# A helical minibinder for an Oceanospirillaceae carboxypeptidase regulatory-like domain

The binder covers a patch of tyrosines and acidic side chains on a carboxypeptidase regulatory-like domain-containing protein from Oceanospirillaceae. Loops, strands and a short helix near the end of the target chain all contribute to this surface.

Target sequence: MIKATTFGVVTALALLSGKALAHYPTLDCYQETGKLHCVAGFSDGSPAYDETVEVRSYYDDVLHSITTDANGEFQIPMPEGEFYVIFDPGHESPAEFDYAEL

Starting binder, 65 residues: NELLQEERELEQILAEVQQELQEVEQSGEDAEPVRKRVRYTERKLRATRIEIIEQFLEQNFGIFQ

Here is the predicted structure of the unmutated complex.
């Protein structure tokens, strides 16, 4: 529909506006000697400074609510059991990281 | 493959719990306990599918290296 018909015009505007490089949240975690280390950021590579990230149970209970540091990072003791980490700054689809990805 | 069997079992459980949720909601009883079971099952299924993909990638790294 609009995408096919307007692609020529919208593509030129997107190159100037940066819409083709949409700003969306990112979240990557890894384990380090009994700890969970996560890096929250955005698709342009900027860190998610001073943002709230949550660790939730599979029942969606908030287990931890953490504010990221200047590098978009935090570290906590490894949660027990099944959990996921979510970074939802609003405006875009949130980033999630499931413990199964570790 | 145990992961594929677990996926099938979770899909069946999810369908059953979703039907139970619909019935409880129609009855007017408190549906929150059943909604929690749906949420848990959905997350568990997602995690199992992640593990299946990771197992597939691991197997193919050994083949393609």
């Amino acid at each position: 529909m609009i995408k096919a018909t307007t692609f020529g015009v919208v593509t030129a505007l997107a190159l100037l506006s940066g819409k083709a490089l949409a700003h969306y949240p990112t979240l990557d975690c890894y384990q380090e000697t009994g700890k969970l280390h996560c890096v929250a950021g955005f698709s342009d590579g900027s860190p998610a400074y001073d943002e709230t990230v949550e660790v939730r149970s599979y029942y969606d209970d908030v287990l931890h609510s953490i504010t990221t540091d200047a590098n978009g990072e935090f570290q906590i003791p490894m949660p027990e059991g099944e959990f996921y980490v979510i970074f939802d700054p609003g405006h875009e689809s949130p980033a999630e990281f499931d413990y199964a990805e570790l | 493959n145990e992961l594929l069997q677990e996926e099938r079992e979770l899909e069946q459980i999810l369908a059953e719990v979703q039907q139970e949720l619909q019935e409880v909601e129609q009855s007017g009883e408190d549906a929150e306990p059943v909604r929690k079971r749906v949420r848990y099952t959905e997350r568990k299924l997602r995690a199992t599918r992640i593990e299946i993909i990771e197992q597939f990638l691991e197997q193919n790294f050994g083949i393609f290296q």

All structures and binding effects here are computed, not measured, and may be mistaken.

The starting binder meets the target with its second helix, from K36 to I50. Each step makes one or more substitutions in the baseline, the best design so far, and is compared with it.

## Around the target's Y58–D60 loop

Step 1 makes K36W, and predicted affinity falls sharply. Binder K36 sits at one end of the contact stretch, against target Y59. With tryptophan there, the binder has no reliable placement on the target. A bulky, rigid ring may fit poorly where a flexible lysine lies beside an acidic loop.

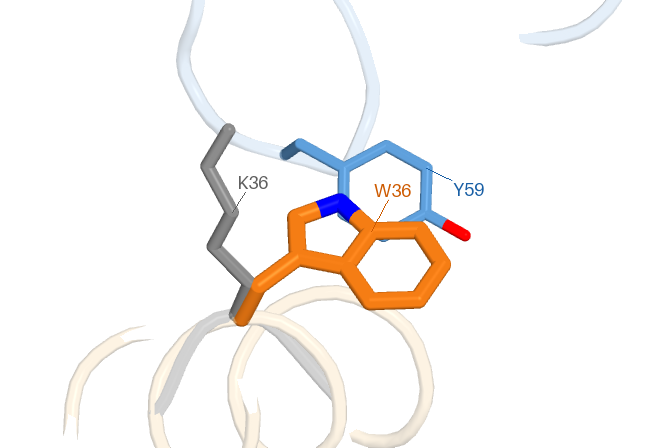
K36W overlaid on the baseline pose, with the old side chain in gray, the new one in orange and target Y59 in blue. In every panel, a dashed line is a polar contact in that particular model; a bond that most other predictions lack is treated as absent in the text.

Step 2, Q5R, leaves predicted affinity about the same. Position 5 is on the binder's first helix, and neither glutamine nor arginine keeps a steady contact with the target. The added charge seems to have no partner, and it is not carried forward.

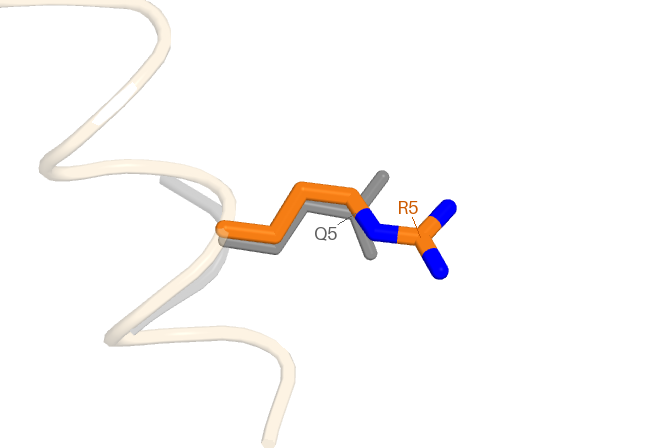
Q5R on the binder, with no target residue near enough to be drawn.

Step 3 introduces R43V/R46N, which the calculation strongly disfavors. Binder R43 lies against target Y58 and Y84, hydrogen-bonds to Y84 and forms salt bridges with D60 and E96. Binder R46 only grazes target E96 and D98. The variant has no dependable pose. Valine lacks arginine's reach and charge, making position 43 the likelier cause, though this pair cannot separate the two.

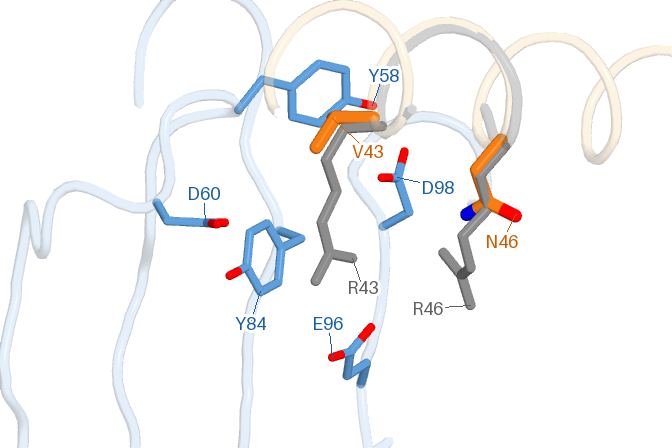
R43V/R46N overlaid on the baseline pose, with target Y58, D60, Y84, E96 and D98.

With Y40L in step 4, predicted affinity is much lower. Binder Y40 rests on target Y58, Y59 and E82 and hydrogen-bonds to E82, whereas the leucine variant cannot be placed with confidence. Leucine is hydrophobic and suits a helix, so the site probably needs something more specific, such as a broad aromatic face against the target's tyrosines.

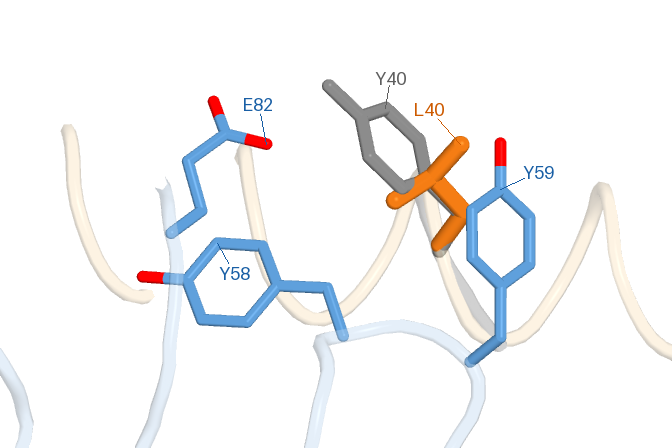
Y40L overlaid on the baseline pose, beside target Y58, Y59 and E82.

Step 5 pairs Y40R/A47S and is strongly disfavored. It replaces both the binder's Y40 ring and the small A47 side chain that touches target Y58, and no convincing complex results. Arginine could in principle pair with target E82, but nothing suggests that this makes up for the ring. Serine, a poorer helix former than alanine, may add to the cost.

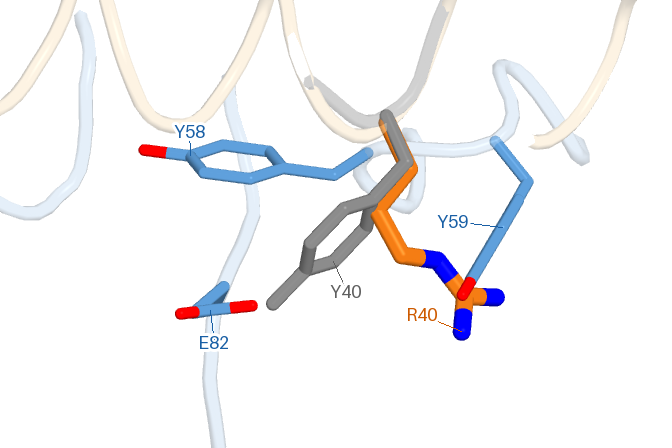
Y40R overlaid on the baseline pose, with target Y58, Y59 and E82.

In step 6, A47T alone sends predicted affinity steeply down. Alanine sits against target Y58, while threonine leaves the binder without a well-defined pose. Threonine branches right next to the backbone, so it may crowd this close approach or strain the binder's helix. The starting design remains the baseline.

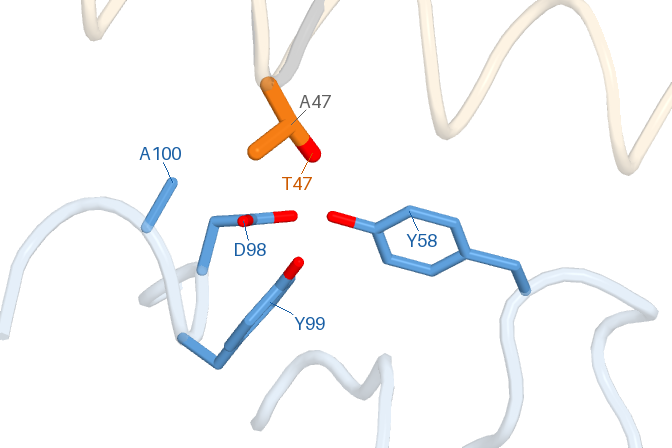
A47T overlaid on the baseline pose, near target Y58, D98, Y99 and A100.

## The target's C-terminal end

Step 7 makes R46Y/E54K, and predicted affinity rises. Where binder R46 only skims the surface, Y46 lies against target D98 and E101. Binder E54 hardly reaches target A100 and E101, but K54 hydrogen-bonds to the backbone of A100 and L102. Lysine plausibly suits the exposed backbone oxygens of this acidic chain end better than glutamate does, although the gain belongs to the pair.

The pose also shifts. Binder K44, which has a salt bridge to target E82 in the starting design, gains contact with target Y58. Binder K36 and A47 lose their packing against target Y59 and Y58 respectively, and binder Y40 loses its hydrogen bond to target E82, so that bond appears dispensable. R46Y/E54K is carried forward as the new baseline.

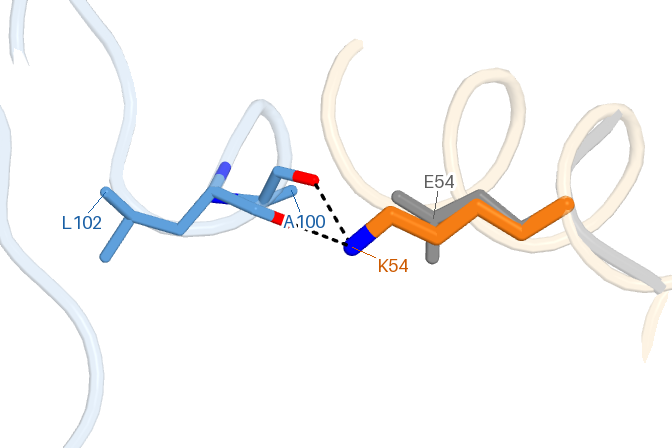
E54K with target A100 and L102, the previous binder overlaid on the new pose.

Step 8, I50F, is disfavored by the calculation. Binder I50 contacts target A100. Phenylalanine touches both A100 and E101, but binder K54 loses its hydrogen bond to the backbone of target L102. The larger ring may gain its extra contact at the expense of the neighboring lysine's geometry. I50 stays.

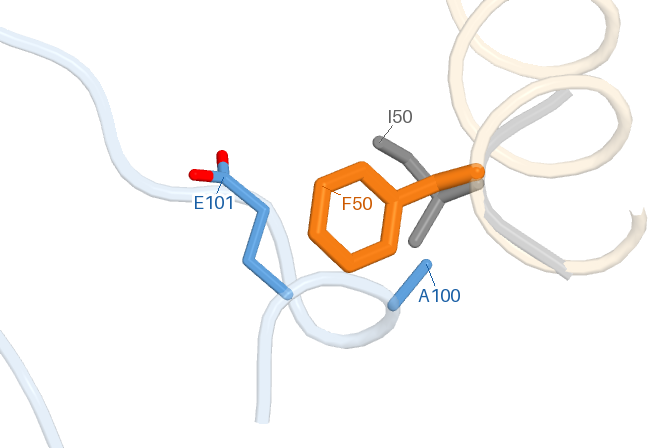
I50F beside target A100 and E101.

Predicted affinity falls sharply with K54I in step 9. Isoleucine's side chain cannot donate the hydrogen bonds that lysine makes to the backbone of target A100 and L102, and the variant has no reliable placement. This suggests that the lysine is an important part of the baseline's hold on the target.

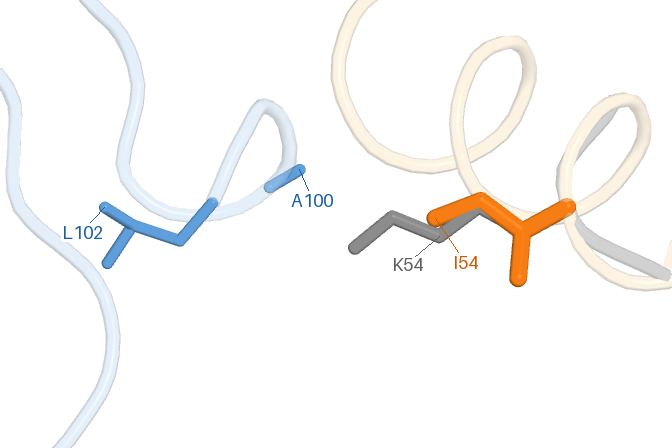
K54I overlaid on the baseline pose, with target A100 and L102.

Step 10 tries K54N, and predicted affinity is far lower. Asparagine merely brushes target A100, and the backbone hydrogen bonds are gone. Since asparagine can also donate hydrogen bonds, polarity alone seems insufficient. Lysine's length, its positive charge or both would explain this result together with step 9.

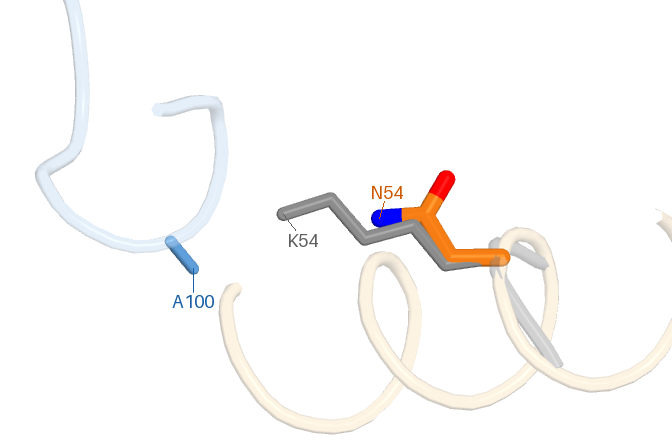
K54N near target A100, the baseline binder overlaid on the variant's pose.

## The center of the patch and its flanks

Step 11 makes R43S, which the calculation strongly disfavors. Serine is too short to cover target Y58 and Y84 as arginine does, and it has no charge to offer D60 and E96. No trustworthy pose remains. Unlike step 3, this substitution isolates binder position 43 and shows that replacing it can be enough for a large predicted loss.

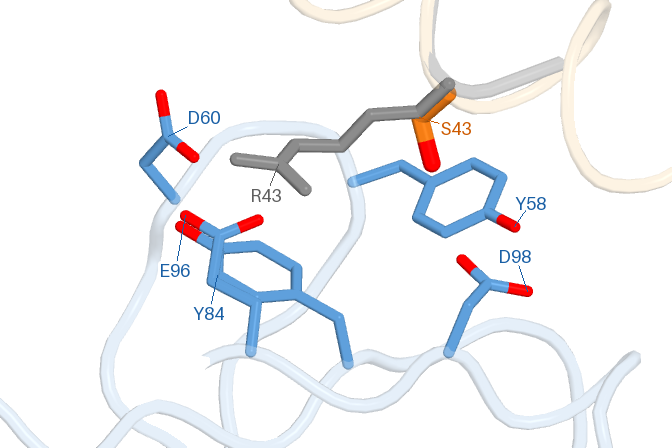
R43S overlaid on the baseline pose, among target Y58, D60, Y84, E96 and D98.

For Y40R/K54I in step 12, predicted affinity is much lower. The binder gives up both the ring against target Y58 and Y59 and the lysine bonded to the backbone of target A100 and L102, and its position becomes uncertain. K54I is already very costly alone, so this pair says little about arginine at position 40.

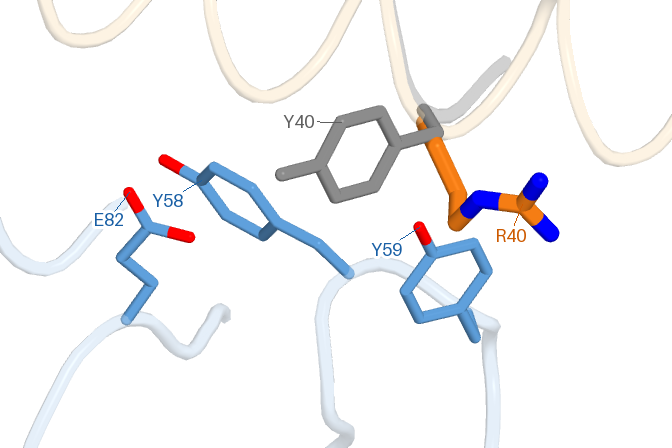
Y40R overlaid on the baseline pose, next to target Y58, Y59 and E82.

Step 13 introduces R43I/Y46K, and predicted affinity falls a long way. Binder I43 still touches target Y58 and Y84, but the salt bridges to D60 and E96 and the hydrogen bond to Y84 disappear. Binder K46 makes no lasting contact where Y46 lies against target D98 and E101.

Elsewhere, binder R39 settles against target D60 and hydrogen-bonds to Y84, while binder K44 leaves target Y58. The new contacts do not offset the losses. Hydrophobic contact at position 43 seems a poor replacement for arginine's charge pairing, though the missing ring at 46 may share the blame.

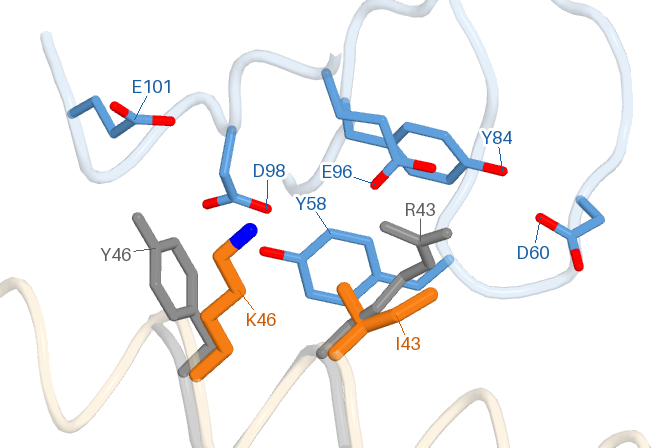
R43I/Y46K with target Y58, D60, Y84, E96, D98 and E101.

Step 14, A47K, is favored by the calculation. In the baseline, binder A47 is only in marginal contact with target Y58, D98, Y99 and A100. Lysine lies along Y58, Y99 and A100 and forms a salt bridge with target E82. Its methylene chain appears to fill the space by the tyrosines while delivering a charge to the carboxylate.

Size alone is therefore an unlikely explanation for A47T in step 6. Lysine is larger but unbranched, and it also enters a pose that has shifted since then. K47 joins the baseline.

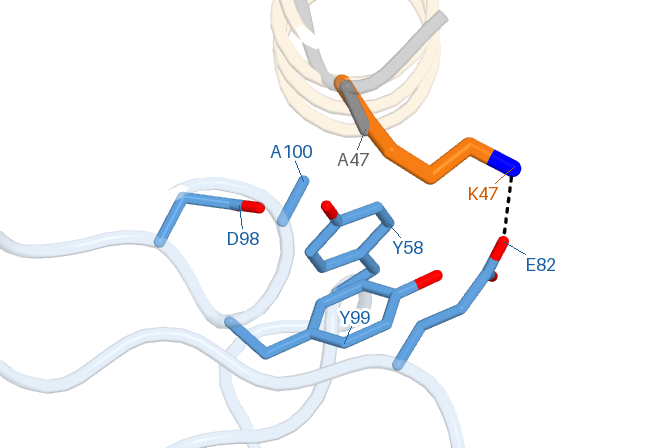
A47K among target Y58, E82, D98, Y99 and A100.

With Y46F/K47A in step 15, predicted affinity is lower. Binder F46 keeps the ring contact with target D98 and E101 but lacks the hydrogen bond that Y46 makes to E101 in this baseline. Alanine at 47 gives up the salt bridge to target E82 and the close fit against Y58, Y99 and A100. Undoing step 14 could account for the decline, leaving the value of the tyrosine hydroxyl unresolved.

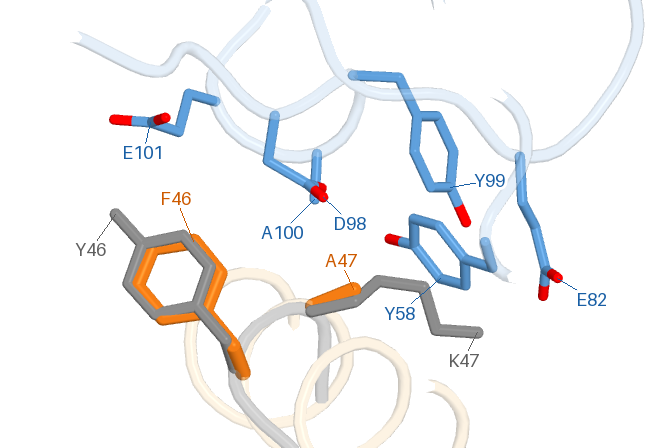
Y46F/K47A with target Y58, E82, D98, Y99, A100 and E101.

The pair in step 16, Y40V/R43M, is heavily disfavored. In the baseline, binder Y40 covers target Y58 and Y59, while binder R43 meets Y58 and Y84 and pairs with D60 and E96. Valine has no ring, methionine has length but no charge, and the variant finds no clear pose. The result agrees with the single substitutions at both positions, without showing which matters more here.

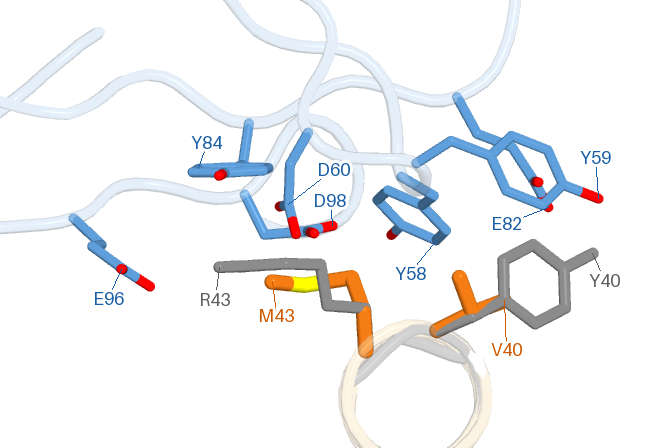
Y40V/R43M overlaid on the baseline pose, with target Y58, Y59, D60, E82, Y84, E96 and D98.

Step 17 makes E51G/K54G, and predicted affinity falls steeply. Binder E51 only grazes target Y99, whereas binder K54 bonds to the backbone of target A100 and L102. The variant cannot be positioned reliably. Losing the lysine may be sufficient, as in steps 9 and 10, and glycines about a turn apart could also loosen the helix.

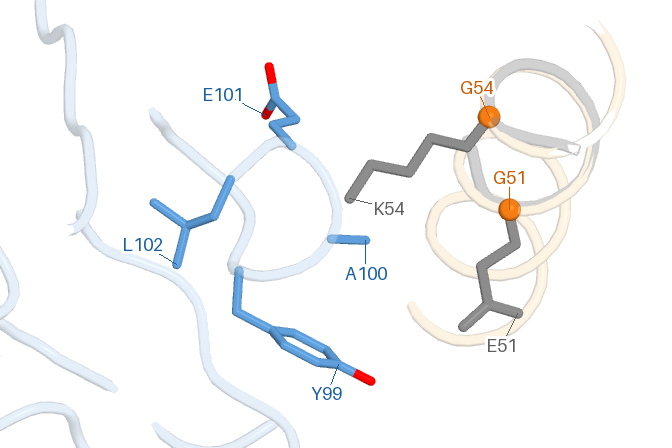
E51G/K54G overlaid on the baseline pose, near target Y99, A100, E101 and L102.

## The whole interface

The best design in the series is the baseline from step 14, which carries R46Y/A47K/E54K. Its predicted affinity is far higher than that of the starting binder, and its interface is modelled with confidence.

Final binder sequence: NELLQEERELEQILAEVQQELQEVEQSGEDAEPVRKRVRYTERKLYKTRIEIIKQFLEQNFGIFQ

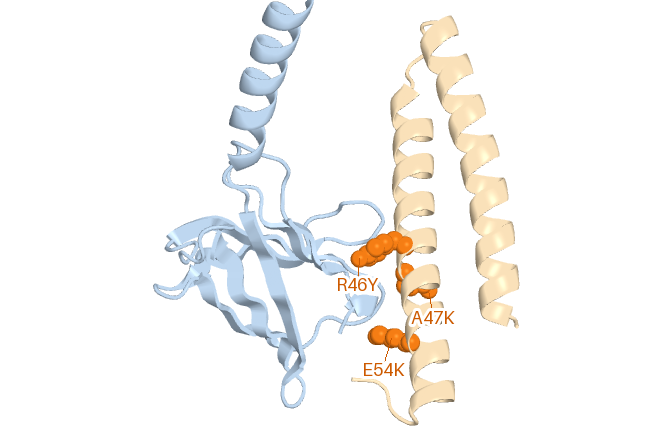
The final complex, with the target in pale blue, the binder in pale orange and the R46Y/A47K/E54K side chains as orange spheres.

The predictions favor a helix that presents long, positively charged side chains and aromatic rings to this acidic, tyrosine-rich patch. Single substitutions give the clearest support to arginine at binder position 43, linking target D60 and E96; lysine at 54, reaching the target's C-terminal backbone; lysine at 47, running past target Y58 and Y99 to E82; and tyrosine at 40, against target Y58 and Y59.

Isoleucine is preferred to phenylalanine at binder position 50. Tyrosine at 46 fits against target D98 and E101, although no step changes it alone. Binder R39 and K44 form salt bridges with target D60 and E82 respectively, but their importance is untested.

The calculation argues against short or uncharged replacements at binder positions 43 and 54, loss of the ring at 40, tryptophan at 36 and threonine at 47. Positive charge appears to help where the side chain can reach a specific carboxylate or backbone oxygen, while adding it away from the interface, at position 5, leaves predicted affinity essentially unchanged.